# Designing a Minibinder Against a DUF4143 Domain: The Proline-Phenylalanine Site

A phenylalanine directly after a proline, at the start of a helix, gives this target site its character. It offers a binder an aromatic, water-shy surface, and several binder side chains can gather around it. The target is a DUF4143 domain-containing protein from Sulfolobaceae, and the binder is a small helical protein of 76 residues. Every structure and every outcome below is computed, not measured, so whether any of these designs really binds is unknown.

Target sequence: MEKLFIIRTFRKREKGGKTNYRSLKKVYFIDPFFFRVMKIYSVGKDVDDNEIPLIIEGIVGEHLAREYKEVGYLHFKSGKEVDFSVGNVKVEVKWREKERKRYNNVNYVLTIDEFKKSDEQLTLPVSIFLYLISSNKTFYELT

Starting binder sequence: QRRRISKETLRMMIKEVLRQVRKGKDSPIVRLLMSYVLAEFAAYGKVSKEDRKKIIELFESGDYEAMLEYILELIQ

Backbone model:
């Protein structure tokens, strides 16, 4: 039963905000304490630095999905992607450089510890963002 | 569905992160764990406007030890 809450999947969102259930699923681990225990138990090593960005993305997606409906990723014909879209809000997790093309017109850029604000984009730490959305703060307070 | 872990489990998780922070560890894994416990704490219960402001201030200043200690007092 508890193991049913260790992964989460997201599908592509289309124009108009609908989820495309025929799209590829992005699969994430969402419990870093569980992932760490399993890693140590099965491999004898702690979490690698290259594994952390995927877990962070998963945690972001999980907490967005707890608070909002219709959370998914965006994939444009240009090949650009956005990690998560919720309504008309776009959220990018920038814990490391990604191989895929970036879509730069996003509302939130989530980092390790950088904070930067412009008129249309807020860059802030993942932890602060997660804290704010989990405490029922709206996106409006961040813009 | 808004909360996945018990209060007791969350306290244990925060104490583990605090233990690593007190040893001076500031690794990517510690940052990951800290992000998780902060989010779970916020989802667990109401936090006053003053408490939220204090937590954010401590995080922004990099005083993660004080921040985690403050949170532990709030969830007693």
């Amino acid at each position: 039963m508890e193991k049913l809450f260790i992964i989460r999947t997201f599908r592509k969102r289309e124009k108009g905000g609908k989820t495309n259930y025929r799209s590829l699923k992005k699969v994430y681990f969402i419990d870093p304490f569980f992932f760490r225990v399993m890693k140590i138990y099965s491999v004898g090593k702690d979490v690698d630095d290259n594994e952390i960005p995927l877990i962070i993305e998963g945690i972001v997606g999980e907490h967005l999905a707890r608070e909002y409906k219709e959370v998914g990723y965006l994939h444009f014909k240009s090949g650009k992607e956005v990690d998560f879209s919720v309504g008309n809000v776009k959220v990018e997790v920038k814990w490391r450089e990604k191989e895929r093309k970036r879509y730069n017109n996003v509302n939130y850029v989530l980092t390790i510890d950088e904070f930067k604000k412009s008129d249309e984009q807020l860059t802030l730490p993942v932890s602060i963002f997660l804290y704010l959305i989990s405490s029922n703060k709206t996106f409006y307070e961040l813009t | 569905q808004r909360r996945r872990i018990s209060k007791e489990t969350l306290r244990m998780m925060i104490k583990e992160v605090l233990r690593q922070v007190r040893k001076g560890k500031d690794s990517p894994i510690v940052r990951l764990l800290m992000s998780y416990v902060l989010a779970e704490f916020a989802a667990y219960g109401k936090v006053s406007k003053e408490d939220r402001k204090k937590i954010i201030e401590l995080f922004e200043s990099g005083d993660y030890e004080a921040m985690l200690e403050y949170i532990l007092e709030l969830i007693q």

The phenylalanine is the target's F33, and its neighbor is the target's P32. In the starting model, binder residues M13, L33, Y36 and V37 all pack against F33. Helix 2 of the binder supplies most of the interface. Its L32 sits among the target's P32, I52, I55 and I56, while its R31 forms a salt bridge with the target's D113 and its E40 pairs with the target's R66. Further along, binder residues F41 and A42 meet the target's Y131. Helix 3 adds I55, I56 and F59, which rest against a second patch that includes the target's Y131, S127 and I128.

Each variant below is compared with the reference, meaning the best design so far. The starting design is the first reference.

## R4→L/L33→K/Q76→N

This variant combines R4→L in the N-terminal loop, L33→K in helix 2 and Q76→N at the C-terminus. It is a poorer predicted binder, so the reference stays as it is. In the reference, L33 packs on the target's P32 and F33, R4 only grazes the target's F5, and Q76 has no steady contact. The model finds no reliable placement for the variant, so its new contacts can't be read. A charged lysine facing a proline and an aromatic ring may be part of the problem, but the mutations arrive together and none can be blamed alone.

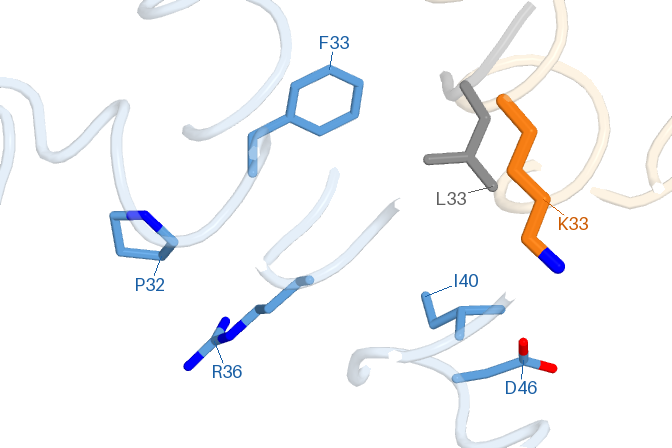
Close-up of L33→K near the target's P32, F33 and R36, with the old side chain in gray, the new one in orange and the target's residues in blue. Dashes in these pictures mark polar contacts in a single prediction; the description keeps to bonds found in a majority of the models.

## S35→K

Position 35 lies in helix 2, and here its serine becomes lysine. Predicted affinity is much lower, and the reference is kept. The serine is small and polar, and it rests against the target's S127. With lysine, the modelled complex loses its dependable arrangement. One plausible reading is that a long, charged side chain doesn't suit a place where a small one fits.

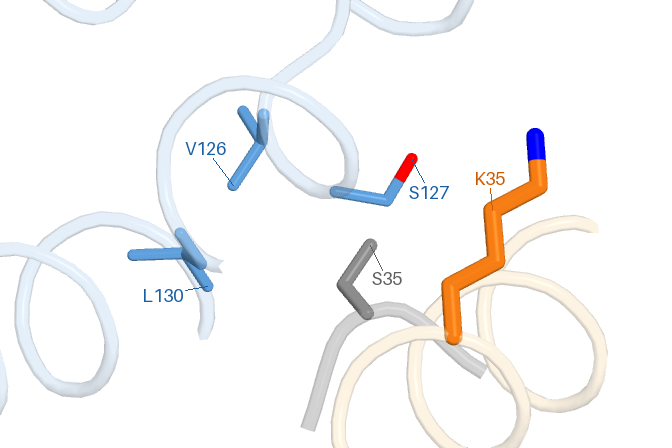
Close-up of S35→K near the target's V126, S127 and L130.

## L32→F

In this variant, the leucine at position 32 of helix 2 gives way to phenylalanine. The modelled interface deteriorates, and the reference carries on unchanged. L32 packs among the target's P32, I52, I55 and I56, a thoroughly nonpolar setting. Phenylalanine is nonpolar too, so polarity is an unlikely culprit. Its larger, rigid ring may simply fit less well, although the variant's uncertain pose leaves no contacts to confirm this.

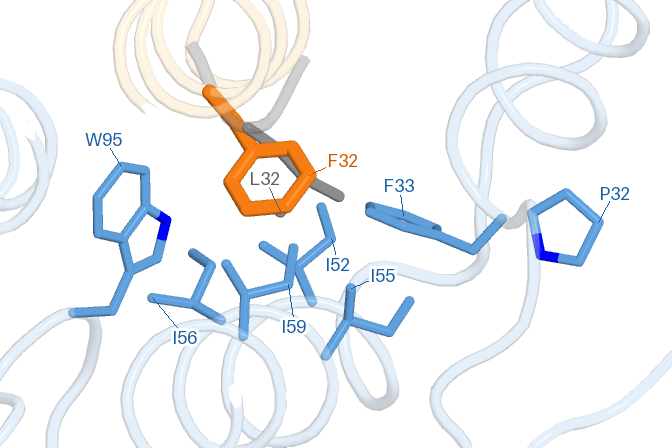
Close-up of L32→F near the target's P32, I52, I55 and I56.

## L38→D

The mutation L38→D puts an acid in the middle of helix 2. It is predicted to be very harmful, and the reference doesn't change. The leucine makes only light contact with the target's S127 and Y131, so lost packing hardly accounts for so large a drop. A negative charge may be poorly tolerated where a nonpolar side chain sat, but the variant has no trustworthy pose against which to check that idea.

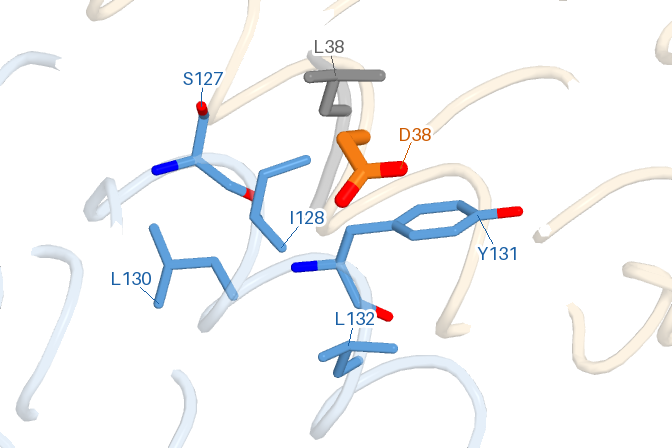
Close-up of L38→D, laid onto the earlier design's pose, near the target's S127, Y131 and L132.

## A42→G

Here the alanine at position 42 of helix 2 becomes glycine, which removes its side-chain methyl group. The variant is a better predicted binder and becomes the new reference. Alanine packs on the target's Y131 and S134, whereas glycine touches them only lightly, along with the target's S135. Nearby, the backbone of binder residue A39 gains a hydrogen bond to the target's S134. The smaller residue may ease crowding at this point, which would fit a gain that comes with less side-chain packing.

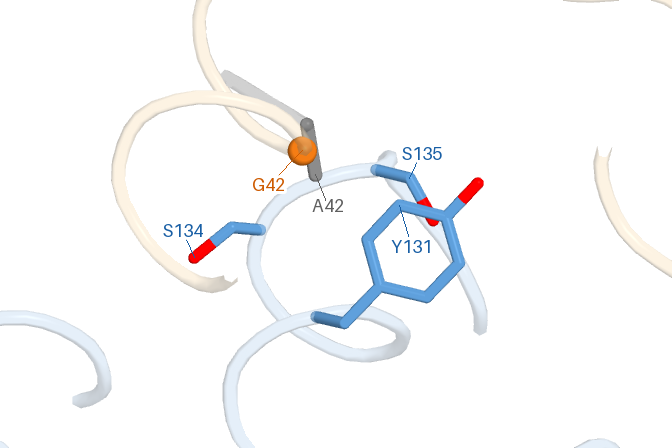
Close-up of A42→G near the target's Y131, S134 and S135.

## L32→Y/Y36→A/A39→I

Three helix 2 positions change at once in this variant: L32→Y, Y36→A and A39→I. The result is a large predicted loss, and the A42→G design remains the reference. In that reference, L32 fills its nonpolar setting, Y36 packs on the target's D31, P32, F33 and I59, and A39 lies against the target's H63 and L130 while its backbone bonds to S134. The variant yields no pose firm enough to show what replaces these contacts. Losing the aromatic ring at position 36 could well hurt beside the target's F33, yet the mutations can't be separated here.

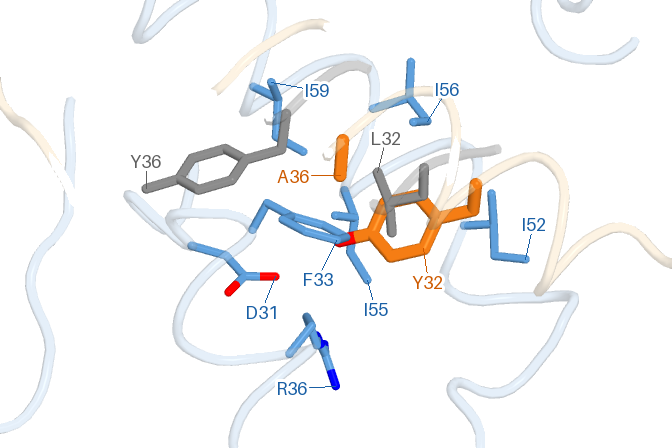
Close-up of L32→Y and Y36→A near the target's D31, F33, I55 and I59.

## I56→T

The mutation I56→T falls in helix 3 and swaps a nonpolar side chain for a smaller, partly polar one. The variant is a poorer predicted binder, so the reference holds. Isoleucine lightly touches the target's I128 and L132, and threonine keeps only a slight contact with I128. The loss is consistent with threonine being a weaker partner for these nonpolar target residues.

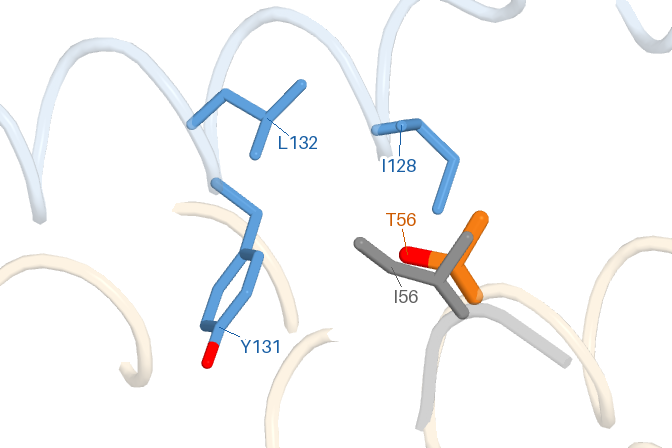
Close-up of I56→T near the target's I128, Y131 and L132.

## L32→G

Position 32 is changed again, this time to glycine. Predicted affinity falls sharply, and the reference is retained. The packing on the target's P32, I52 and I55 disappears, leaving light contact with the target's I56 and W95. Binder residue I29 picks up packing on the target's I52, but this doesn't rescue the prediction. Glycine has no side chain with which to fill the space, and that probably explains much of the loss.

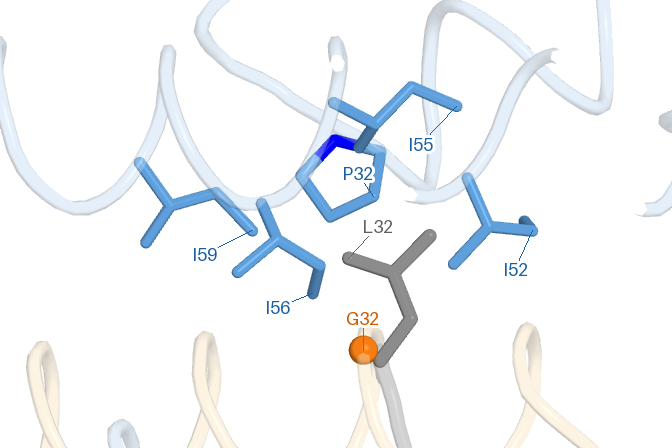
Close-up of L32→G near the target's P32, I52, I55 and I56.

## L33→V

This variant shortens the helix 2 leucine at position 33 to valine. The modelled interface deteriorates badly, and the reference is unchanged. L33 packs on the target's P32 and F33, while V33 packs on the target's M38 instead, because the whole pose shifts. With the shift, binder M13 loses the target's F33, binder L32 loses P32 and binder Y36 loses D31. Valine is also nonpolar, so its smaller size is the likelier reason that the original placement isn't held.

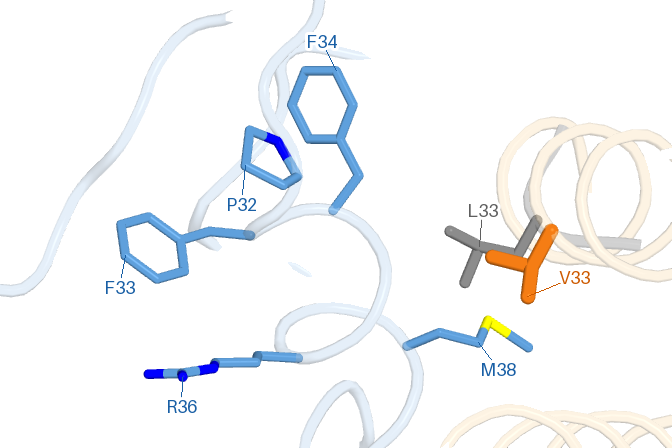
Close-up of L33→V near the target's P32, F33 and M38.

## A39→M

In helix 2, the small alanine at position 39 is replaced by the much longer methionine. The variant is a far poorer predicted binder, and the reference stays in place. Alanine packs on the target's H63 and L130, and its backbone hydrogen-bonds to the target's S134. No credible pose emerges with methionine. Bulk is the natural suspect, since methionine is nonpolar, like alanine, but much larger.

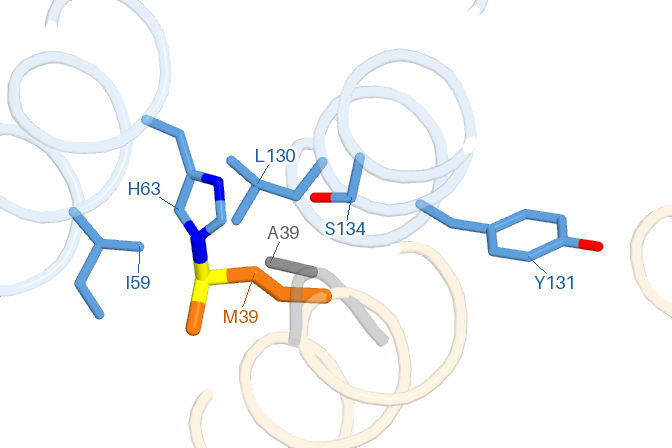
Close-up of A39→M near the target's H63, L130 and S134.

## L38→F

The mutation L38→F keeps position 38 nonpolar but adds an aromatic ring. It is predicted to be very harmful, and the reference is kept. In the reference, L38 packs on the target's S127. The variant's pose is too uncertain to reveal new contacts, but the ring's extra size may be more than this position accepts.

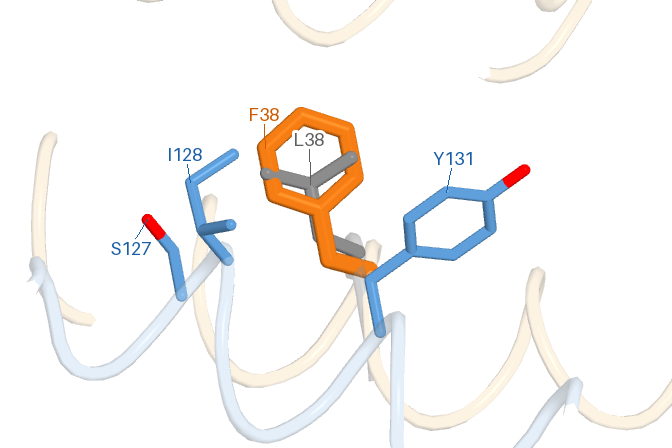
Close-up of L38→F near the target's S127, I128 and Y131.

## M13→E

Here a methionine in helix 1 becomes glutamate, exchanging a nonpolar side chain for a negatively charged one. The variant shows a large predicted gain and becomes the new reference. E13 still packs on the target's F33, as M13 did, but it now lies near the target's D31, which carries the same charge. Elsewhere, the backbone of binder residue R3 gains a hydrogen bond to the target's R66, and binder S35 gains one to the target's S127. These bonds may contribute, but the contacts at position 13 don't explain the improvement, and the like charges would argue against it.

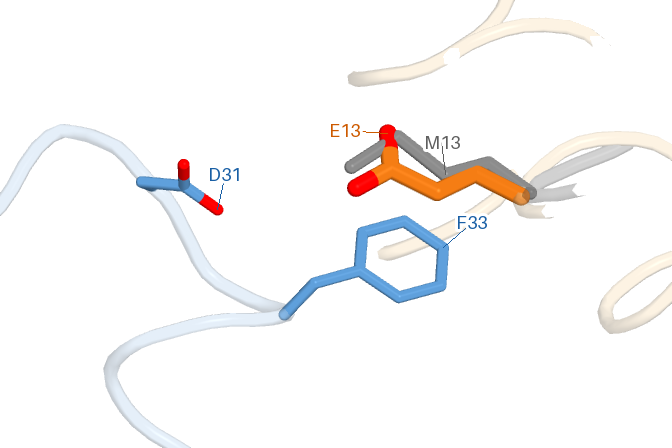
Close-up of M13→E near the target's D31 and F33.

## P28→R/A39→G/V47→T

This variant joins P28→R and A39→G, both in helix 2, with V47→T in the loop that follows. It is a better predicted binder, and all its mutations pass into the new reference. P28 makes only light contact with the target, whereas R28 packs on the target's I52 and I112, and its side chain hydrogen-bonds to the backbone of W95. G39 gives up packing on the target's H63 and L130, but its backbone bonds to H63 and S134. T47 hydrogen-bonds to the target's Y131, which V47 merely grazed. Binder F59 also gains the target's F115, while the hydrogen bonds from R3 and S35 are lost. The added polar contacts may outweigh those losses, but the gain belongs to the set and can't be assigned to one member.

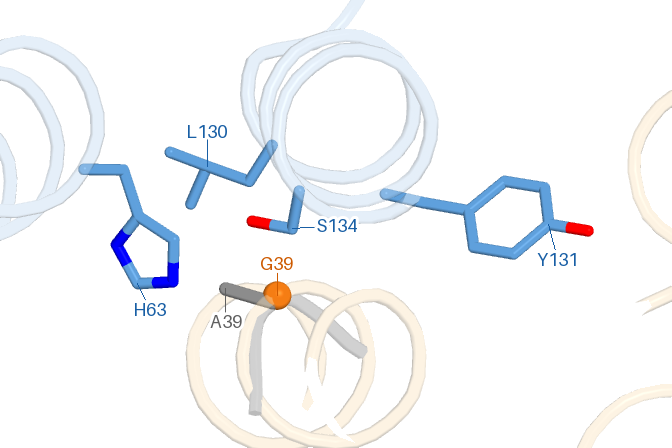
Close-up of A39→G near the target's H63, L130 and S134.

## A43→T

At position 43 of helix 2, alanine becomes threonine. The mutation is predicted to be harmless, with affinity about level, so the reference doesn't move. Alanine only skims the target's R66 and S134, while threonine forms a hydrogen bond to R66. That bond brings no predicted advantage, perhaps because its benefit is small or is offset elsewhere.

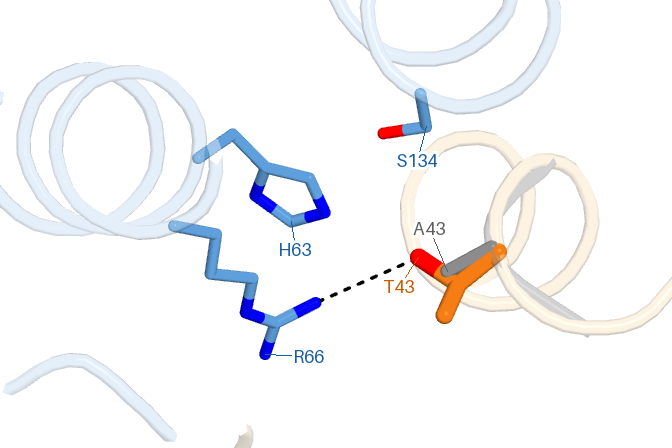
Close-up of A43→T near the target's H63, R66 and S134.

## L33→K

Lysine returns at position 33, now as a single mutation. The variant is a poorer predicted binder, and the reference remains. L33 packs on the target's P32, F33 and R36. K33 packs on the target's M38 in a shifted pose, in which binder E13 leaves the target's F33 and D31 and binder L32 leaves P32. A positive charge is a poor match for a nonpolar surface, and it also sits awkwardly in a region that contains the target's own R36.

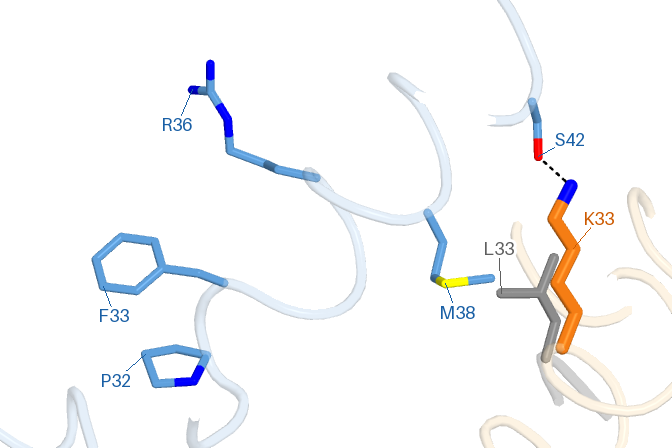
Close-up of L33→K near the target's P32, F33, R36 and M38.

## Y36→W

This variant exchanges one aromatic residue for another at position 36 of helix 2. Predicted affinity is essentially unchanged, so the reference is not replaced. Both tyrosine and tryptophan pack on the target's D31, P32, F33 and I59. Binder I29 trades the target's V47 for I52, with no clear net effect. The shared aromatic character probably accounts for the even result.

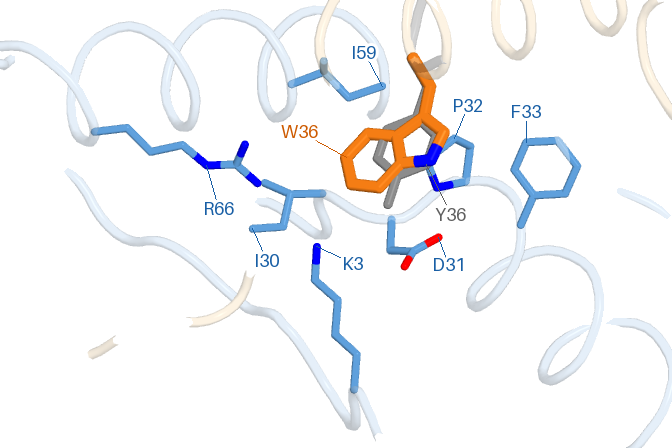
Close-up of Y36→W near the target's D31, P32, F33 and I59.

## The Best Design

The overall best is the reference carrying M13→E, P28→R, A39→G, A42→G and V47→T. It is a far better predicted binder than the starting design, and its modelled interface is confident.

Best binder sequence: QRRRISKETLRMEIKEVLRQVRKGKDSRIVRLLMSYVLGEFGAYGKTSKEDRKKIIELFESGDYEAMLEYILELIQ

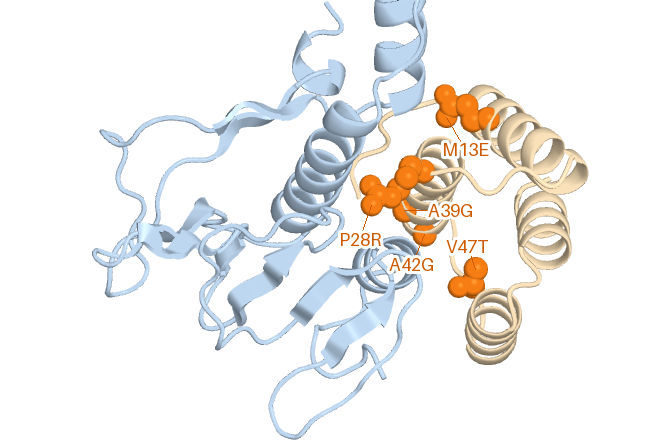
The whole complex of the best design, with the target in pale blue, the binder in pale orange and the side chains that differ from the start shown as orange spheres.

## What This Target Wants From a Binder

The predictions favor a helix 2 that presents leucine at positions 32 and 33 to the nonpolar surface around the target's P32 and F33. At 32, phenylalanine and glycine are both predicted to be harmful, which points to a side chain that fills the space without a bulky ring. At 33, both valine and lysine shift the pose, so length and nonpolar character both seem to matter. Position 36 favors an aromatic side chain: tyrosine and tryptophan are about equal, while alanine appears only in a failing combination.

Where helix 2 runs past the target's H63, Y131 and S134, small residues are favored. Glycine at 42 is a predicted gain by itself. Glycine at 39 belongs to a favorable set, and methionine there is predicted to be very harmful. Position 38 favors leucine over both aspartate and phenylalanine, and position 35 favors serine over lysine. In helix 3, isoleucine at 56 is preferred to threonine beside the target's I128 and L132.

Polar chemistry appears to pay at the edges. Arginine at 28 and threonine at 47 add hydrogen bonds, though their separate value is unresolved. Glutamate at 13 is strongly favored for reasons the contacts leave open, so it is no general license to place acids near the target's D31. The salt bridges from binder R31 to the target's D113 and from binder E40 to the target's R66 persist in the best design. They look worth keeping, although no variant probes them.

The main things to avoid are charge at position 33, added bulk at 35, 38 or 39, and the loss of the leucine side chain at 32.